Antibody substitutions against a YdhG-like protein

The target is a YdhG-like domain-containing protein from Microbacterium.

Target sequence: MQKTGVVVDEYLAQVTPAVRRRDAQTLIGLMREVTGREPEMWSGSIVGFGTCRYTYPTGTSGESPILGFAARTTASTLYVLDNVEEHEDALARLGPHTRGKGCVYLKDLERNDLDALRTLFQHAYDEVVAGGQGYAEFTVLD

Starting antibody Fv, numbered sequentially along each chain: VH: QVQLVQSGAEVKKPGSSVKVSCKASGYTSTDIFIHWVRQAPGQGLEWIGYIIIQSGITEYNQKFKDKATITADESTNTAYMELSSLRSEDTAVYYCARPYKYNTYWGQGTLVTVSS VL: DIQMTQSPSTLSASVGDRVTITCSASSSVRELHWYQQKPGKAPKLLIYTTNKLQSGVPARFSGSGSGTEFTLTISSLQPDDFATYYCHQDFFDLWTFGQGTKVEVK

Computed backbone of the complex, before any changes:
Amino acid sequence: MQKTGVVVDEYLAQVTPAVRRRDAQTLIGLMREVTGREPEMWSGSIVGFGTCRYTYPTGTSGESPILGFAARTTASTLYVLDNVEEHEDALARLGPHTRGKGCVYLKDLERNDLDALRTLFQHAYDEVVAGGQGYAEFTVLD
Amino acid sequence: QVQLVQSGAEVKKPGSSVKVSCKASGYTSTDIFIHWVRQAPGQGLEWIGYIIIQSGITEYNQKFKDKATITADESTNTAYMELSSLRSEDTAVYYCARPYKYNTYWGQGTLVTVSS
Amino acid sequence: DIQMTQSPSTLSASVGDRVTITCSASSSVRELHWYQQKPGKAPKLLIYTTNKLQSGVPARFSGSGSGTEFTLTISSLQPDDFATYYCHQDFFDLWTFGQGTKVEVK
């Protein structure tokens, strides 16, 4: 993945529907709080926080945000869980969600426990800083 | 047993639309992802998009965003793909596929033929 | 978007030959899989997660790879192995297929 230079506020202004834009603002607040970084746009329309190098079991490596999300039409996609199964406690408290391969889908954050979400983000951040424990290995670059 | 059964072949005229169904059966302990993949005659596999049946969450390959509409009926565990404004180049076999555990299960394919 | 390029597009081989098919990714690949497809049939999963054999797949099939380069190998081609092979990547539930490699009788 690579940083695009697109201004985050300009991206957010174009996000639809309104629930997506509202939830994007909430996610930015939580991820800024957890990471201490400002949001930047990445390829694939991902709002990312921080920069790390990853290496997958496939041997593929590259750069990615430490935490990130995409404001998709039907859900927010959270790119925060490398090893979803190891986060059962937070996910059990989170409320409605769908688990994908390495990601979590949320349709409406008003239906979710934001403290559980903050805990999930904190754990994901800490795992990246520690170099990873699941699918990928990480090195923080900033 | 996980099984995907698709609707039968269709012959359509340019400018019309078609809706292909994919019924999922078998045990499930998680949300059902149904992916749609097309294969034009003599060509390779092309990913169209997916739906999560239980939530209605969809995602599309950018190429197909204005061509395909993917929907589902949770009560019957059935996914649908509608193709609009059909053109001759939309002639293909359309597959549904479900990733589950360490396998991906495929429907038998639905041939859509678009000819004048 | 991740693009997958297979090489070669067509491969002529004889029974007993060692066959190697490569797949090159334009960027990050999270999961890499290999499918076999015979005419008129749905694709069949052979190898999942780079190098793991699906149940019922003969041991003559193997997968390897690292970075953006991946390989499917058939150690000794059998008559049942004449087919088209696809690499497939899954990046957070977003899919891409390679264009395919047809293995045909020499």

All structures and binding outcomes here are computer predictions, not measurements.

1. Does pairing heavy S55V with light F91M sacrifice binding strength? Prediction: no, strength improves. In CDR-H2, valine keeps serine's backbone hydrogen bond to target K107 and adds packing, plausibly against the lysine's hydrocarbon stem. In CDR-L3, methionine grazes target K101, where phenylalanine had no lasting contact. Light S28 also gains contact with target Y56, and light S66 with target Y135. Neither substitution can claim sole credit, and both enter the best design so far.

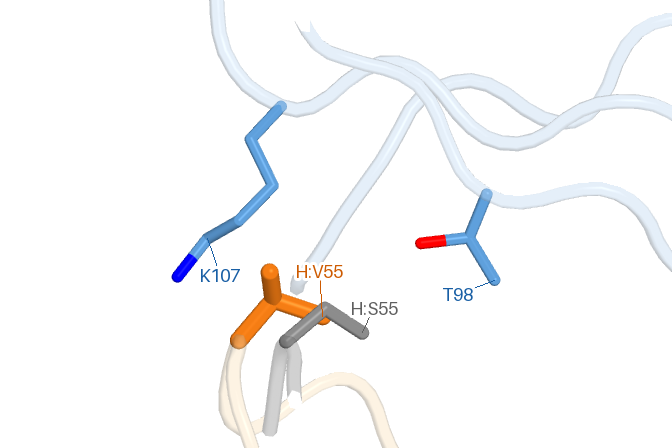
Heavy S55V near target T98 and K107, with the old side chain gray, the new one orange and target residues blue. Only one of the repeated predictions is pictured each time, with dashes for its possible hydrogen bonds; the discussion ignores those that don't recur across predictions.

2. What does heavy I52Y do to affinity for the target? Prediction: it lowers it sharply. This CDR-H2 isoleucine rests against target T98 and Y105, whereas the tyrosine variant cannot be placed reliably. The spot may need isoleucine's compact, branched shape, so it stays.

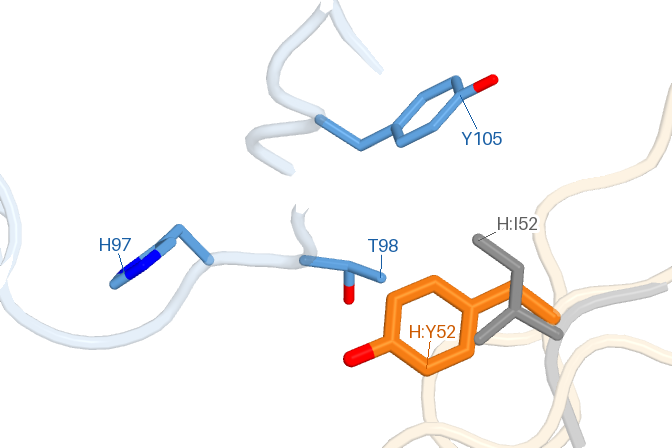
Heavy I52Y overlaid on the earlier pose, beside target H97, T98 and Y105.

3. Is heavy I57S likely to strengthen, weaken or preserve binding? Prediction: it weakens it greatly. Heavy I57, also in CDR-H2, lies against target T74, A75, Y105 and K107. With serine, no convincing arrangement emerges, perhaps because a small polar group cannot cover that surface. Isoleucine is retained.

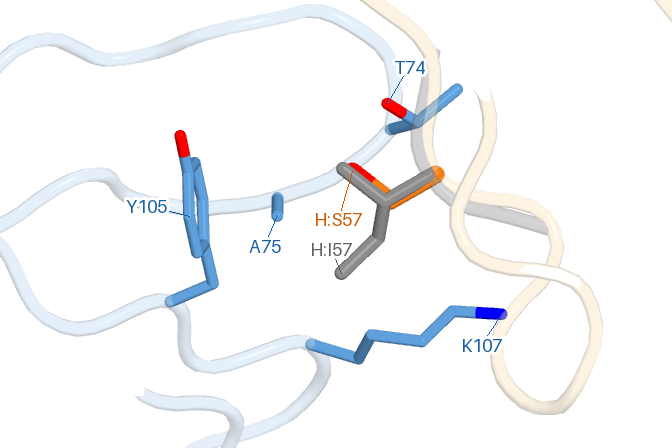
Heavy I57S overlaid on the earlier pose, among target T74, A75, Y105 and K107.

4. Should light F92G be avoided? Prediction: yes, binding drops steeply. This CDR-L3 phenylalanine contacts target Y79, G102 and C103, while its backbone hydrogen-bonds to that of target K101. Glycine leaves the binding mode uncertain, probably by removing the ring's packing and perhaps by loosening the loop. It is discarded.

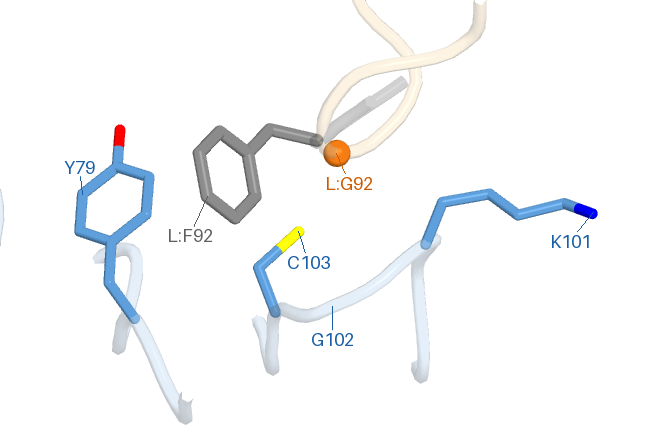
Light F92G overlaid on the earlier pose, near target Y79, K101, G102 and C103.

5. Would heavy G56E with light D93Y make the binder better? Prediction: probably not; it looks far worse. Heavy G56 in CDR-H2 only brushes target T74. Light D93 in CDR-L3 sits against target G100 and hydrogen-bonds to target Y105 and the K101 backbone. The variant has no dependable pose and is dropped. Losing the aspartate's bonds is a plausible cause, though the pair cannot settle this.

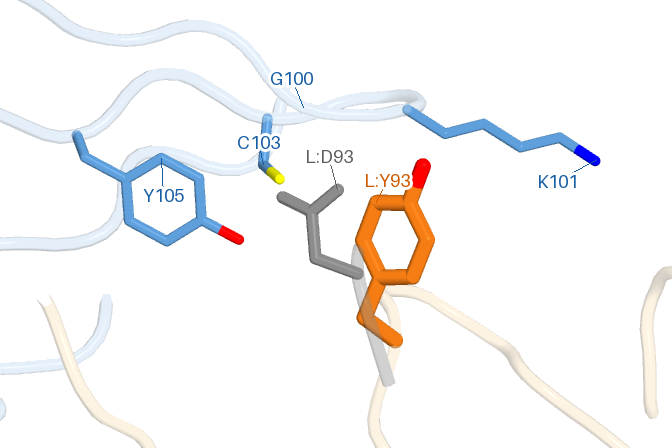
Light D93Y near target G100, K101, C103 and Y105.

6. Can we order heavy D31Y without worrying about losing binding? Prediction: no, binding likely falls a long way. This CDR-H1 aspartate both touches and hydrogen-bonds to target T98. With tyrosine, the model finds no trustworthy placement, suggesting that a bulky ring cannot replace this short polar contact. Aspartate stays.

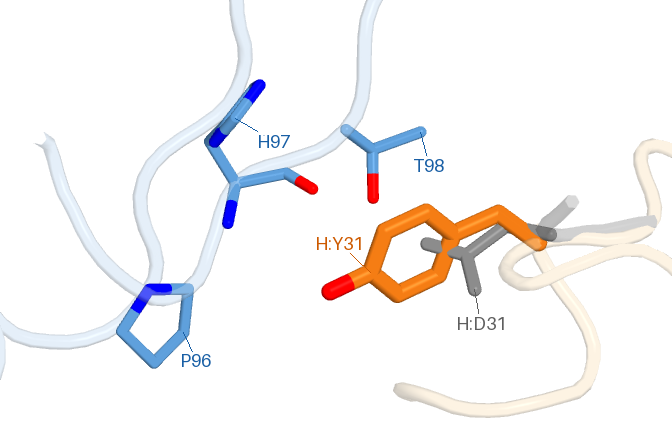
Heavy D31Y overlaid on the earlier pose, beside target P96, H97 and T98.

7. Does heavy I52M sacrifice binding strength? Prediction: yes, a great deal. Methionine still meets target T98 and Y105, but heavy D31 loses its hydrogen bond to T98, heavy F33 its packing there, and light S28 its contact with target Y56. Together with the tyrosine variant, this suggests that shape matters here beyond hydrophobicity. Isoleucine remains.

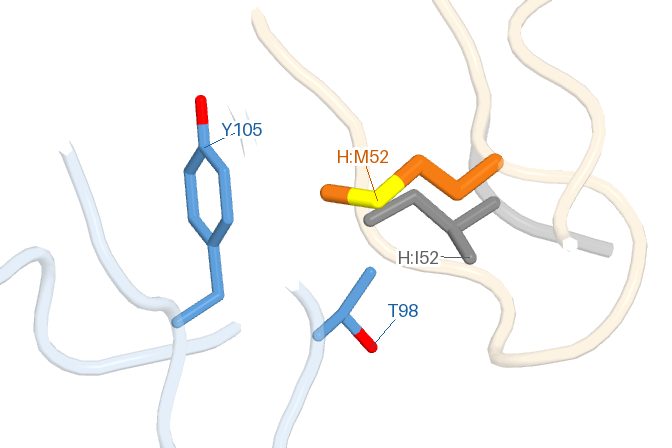
Heavy I52M beside target T98 and Y105.

8. What does light D93F do to affinity? Prediction: it lowers it severely. Phenylalanine cannot form aspartate's hydrogen bonds to target Y105 and the K101 backbone, and no reliable complex appears. Made alone, this rejected substitution supports the idea that losing light D93 was enough to sink variant 5.

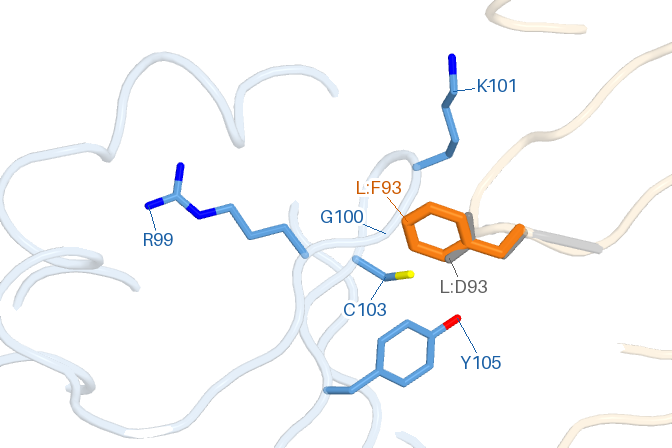
Light D93F overlaid on the earlier pose, near target G100, K101 and Y105.

9. What is our best estimate for heavy D31G with light F92L: stronger, weaker or unchanged binding? Prediction: much weaker. Glycine removes the side chain that meets target T98, and leucine replaces the flat ring against target Y79, G102 and C103. The pose becomes uncertain. Either loss could be responsible, and neither substitution is kept.

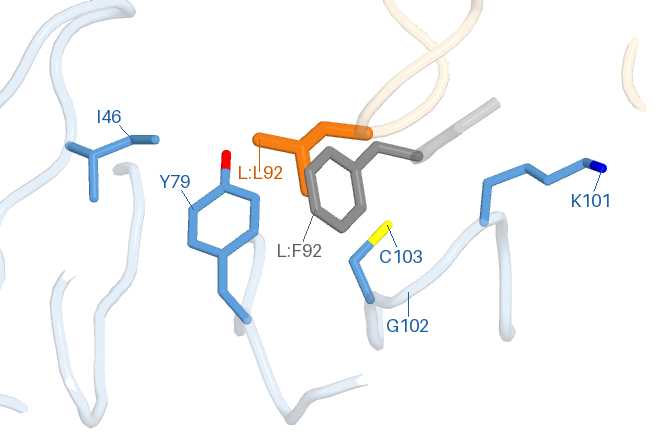
Light F92L near target Y79, K101, G102 and C103.

10. Should light S28T with light D93E be avoided? Prediction: yes, binding drops heavily. The antibody shifts, and light position 28 in CDR-L1 trades packing on target Y54 and Y56 for a backbone hydrogen bond with target M1. Glutamate keeps aspartate's charge but only skims target K101 and Y105. Despite new contacts elsewhere, hydrogen bonds from heavy D31 to target T98 and heavy Y50 to target Y105 vanish. Glutamate may be too long, though threonine could share the blame. Both are dropped.

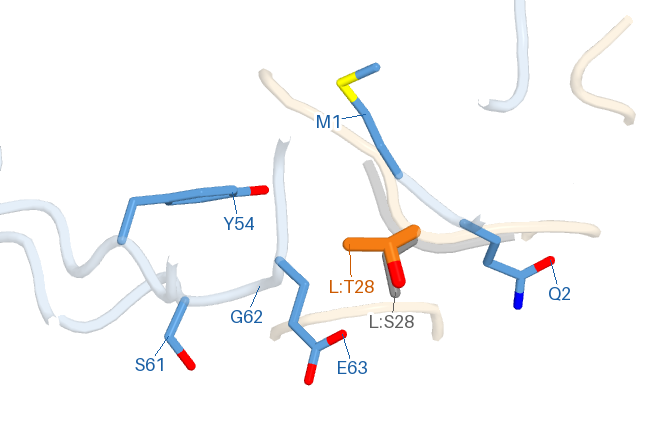
Light S28T, with the old binder overlaid on the new pose, near target M1, Y54 and S61.

11. Would heavy I57V make the binder better? Prediction: probably not; it looks much worse. Valine is only one carbon smaller, yet the variant has no credible pose. Since serine also fared poorly, covering target T74, A75, Y105 and K107 seems to take isoleucine's full reach. It stays.

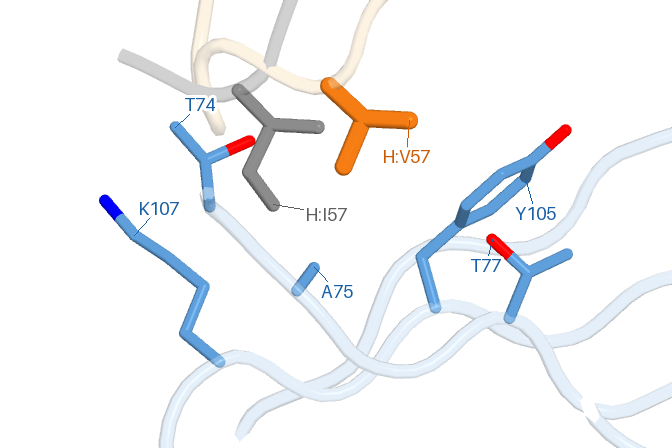
Heavy I57V near target T74, A75, Y105 and K107.

12. Can we order heavy V55I with light S28P without risking binding? Prediction: no, expect a large drop. Isoleucine keeps the backbone bond to target K107 but packs against target T98 instead. Proline contacts target G62 where serine met Y54 and Y56. Heavy F33 gains target R99, while light S66 loses target Y135 and light F92 loses target C103. Proline may distort CDR-L1, but the effects cannot be separated, and the pair is discarded.

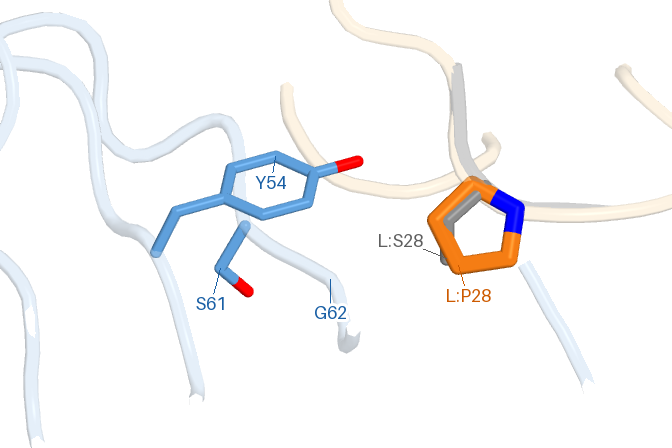
Light S28P, with the old binder overlaid on the new pose, near target Y54, S61 and G62.

13. Does light R30G with light F92V sacrifice binding strength? Prediction: yes, substantially. Glycine removes a CDR-L1 salt bridge to target D82, valine removes the ring beside target Y79, and no firm pose is found. The poor showing of light F92G makes the missing ring a likely culprit. Neither substitution is kept.

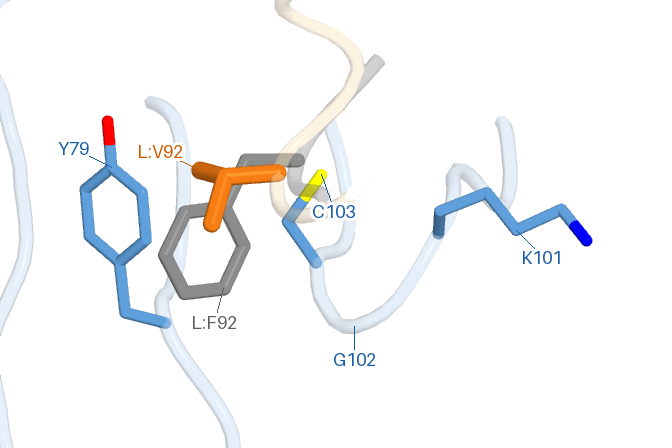
Light F92V overlaid on the earlier pose, near target Y79, K101, G102 and C103.

14. What does heavy G56Y with light R30D do to affinity? Prediction: it raises it. The new tyrosine only grazes target T74 and K107. Aspartate gives up arginine's salt bridge to target D82 and hydrogen-bonds to target Y56, while light S66 loses its hydrogen bond to target Y135. These contacts do not clearly explain the gain, but the salt bridge appears dispensable. Both substitutions join the best design so far.

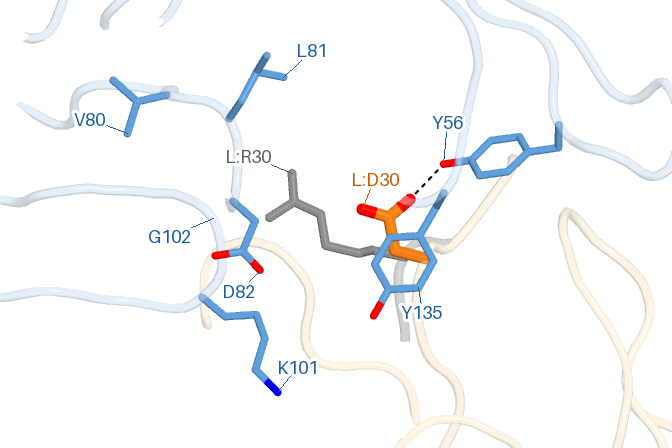
Light R30D near target Y56, D82, K101 and Y135.

15. By our best estimate, does light V29Y strengthen, weaken or preserve binding? Prediction: it strengthens it. Valine in CDR-L1 hardly reaches target Y56, whereas tyrosine lies against both Y54 and Y56, plausibly because its broad ring suits this aromatic patch. Light S28 gives up its packing on target Y56. Light D30 now packs there and moves its hydrogen bond to target Y135, and light E31 gains packing on target K101. The substitution is kept.

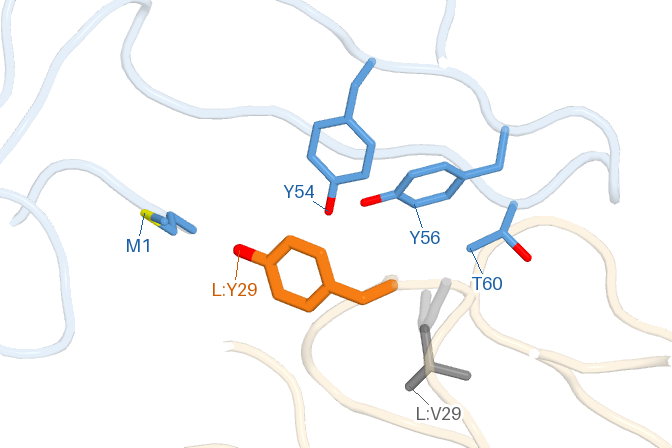
Light V29Y near target M1, Y54, Y56 and T60.

The best design overall carries heavy S55V and G56Y with light V29Y, R30D and F91M. It is predicted to bind far better than the start, with a confidently modelled interface.

Final sequence: VH: QVQLVQSGAEVKKPGSSVKVSCKASGYTSTDIFIHWVRQAPGQGLEWIGYIIIQVYITEYNQKFKDKATITADESTNTAYMELSSLRSEDTAVYYCARPYKYNTYWGQGTLVTVSS VL: DIQMTQSPSTLSASVGDRVTITCSASSSYDELHWYQQKPGKAPKLLIYTTNKLQSGVPARFSGSGSGTEFTLTISSLQPDDFATYYCHQDMFDLWTFGQGTKVEVK

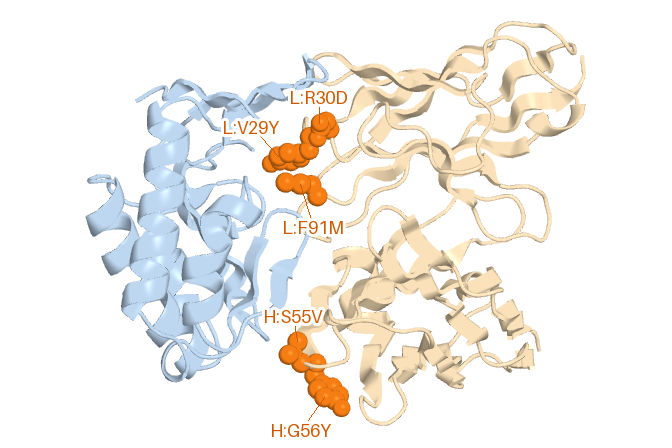
The final complex, with the target pale blue, the binder pale orange and side chains that differ from the start as orange spheres.

What does this target want from a binder? Along its T98 to K107 stretch, the predictions favor closely fitted side chains: isoleucines at heavy 52 and 57 against target Y105, and aspartate at heavy 31 for target T98. Heavy F33 and Y50 add packing and hydrogen bonding at target Y105, while the backbones of heavy V55 and T58 bond to target K107 and T74, respectively.

Around target K101, the predictions favor short acids and a flat ring. Light E31 and D90 form salt bridges to the lysine, light D93 bonds to its backbone and to target Y105, and light F92 covers target Y79 and G102. At target Y54, Y56 and Y135, they favor an aromatic at light 29, flanked by light S28 and D30, although only the aromatic was tested alone.

The predictions argue against rings at heavy 31 or light 93, shrinking light F92, and even conservative replacements of heavy I52 or I57. The predicted gains all involve positions with slight or replaceable contacts, and leave the closely fitted core intact.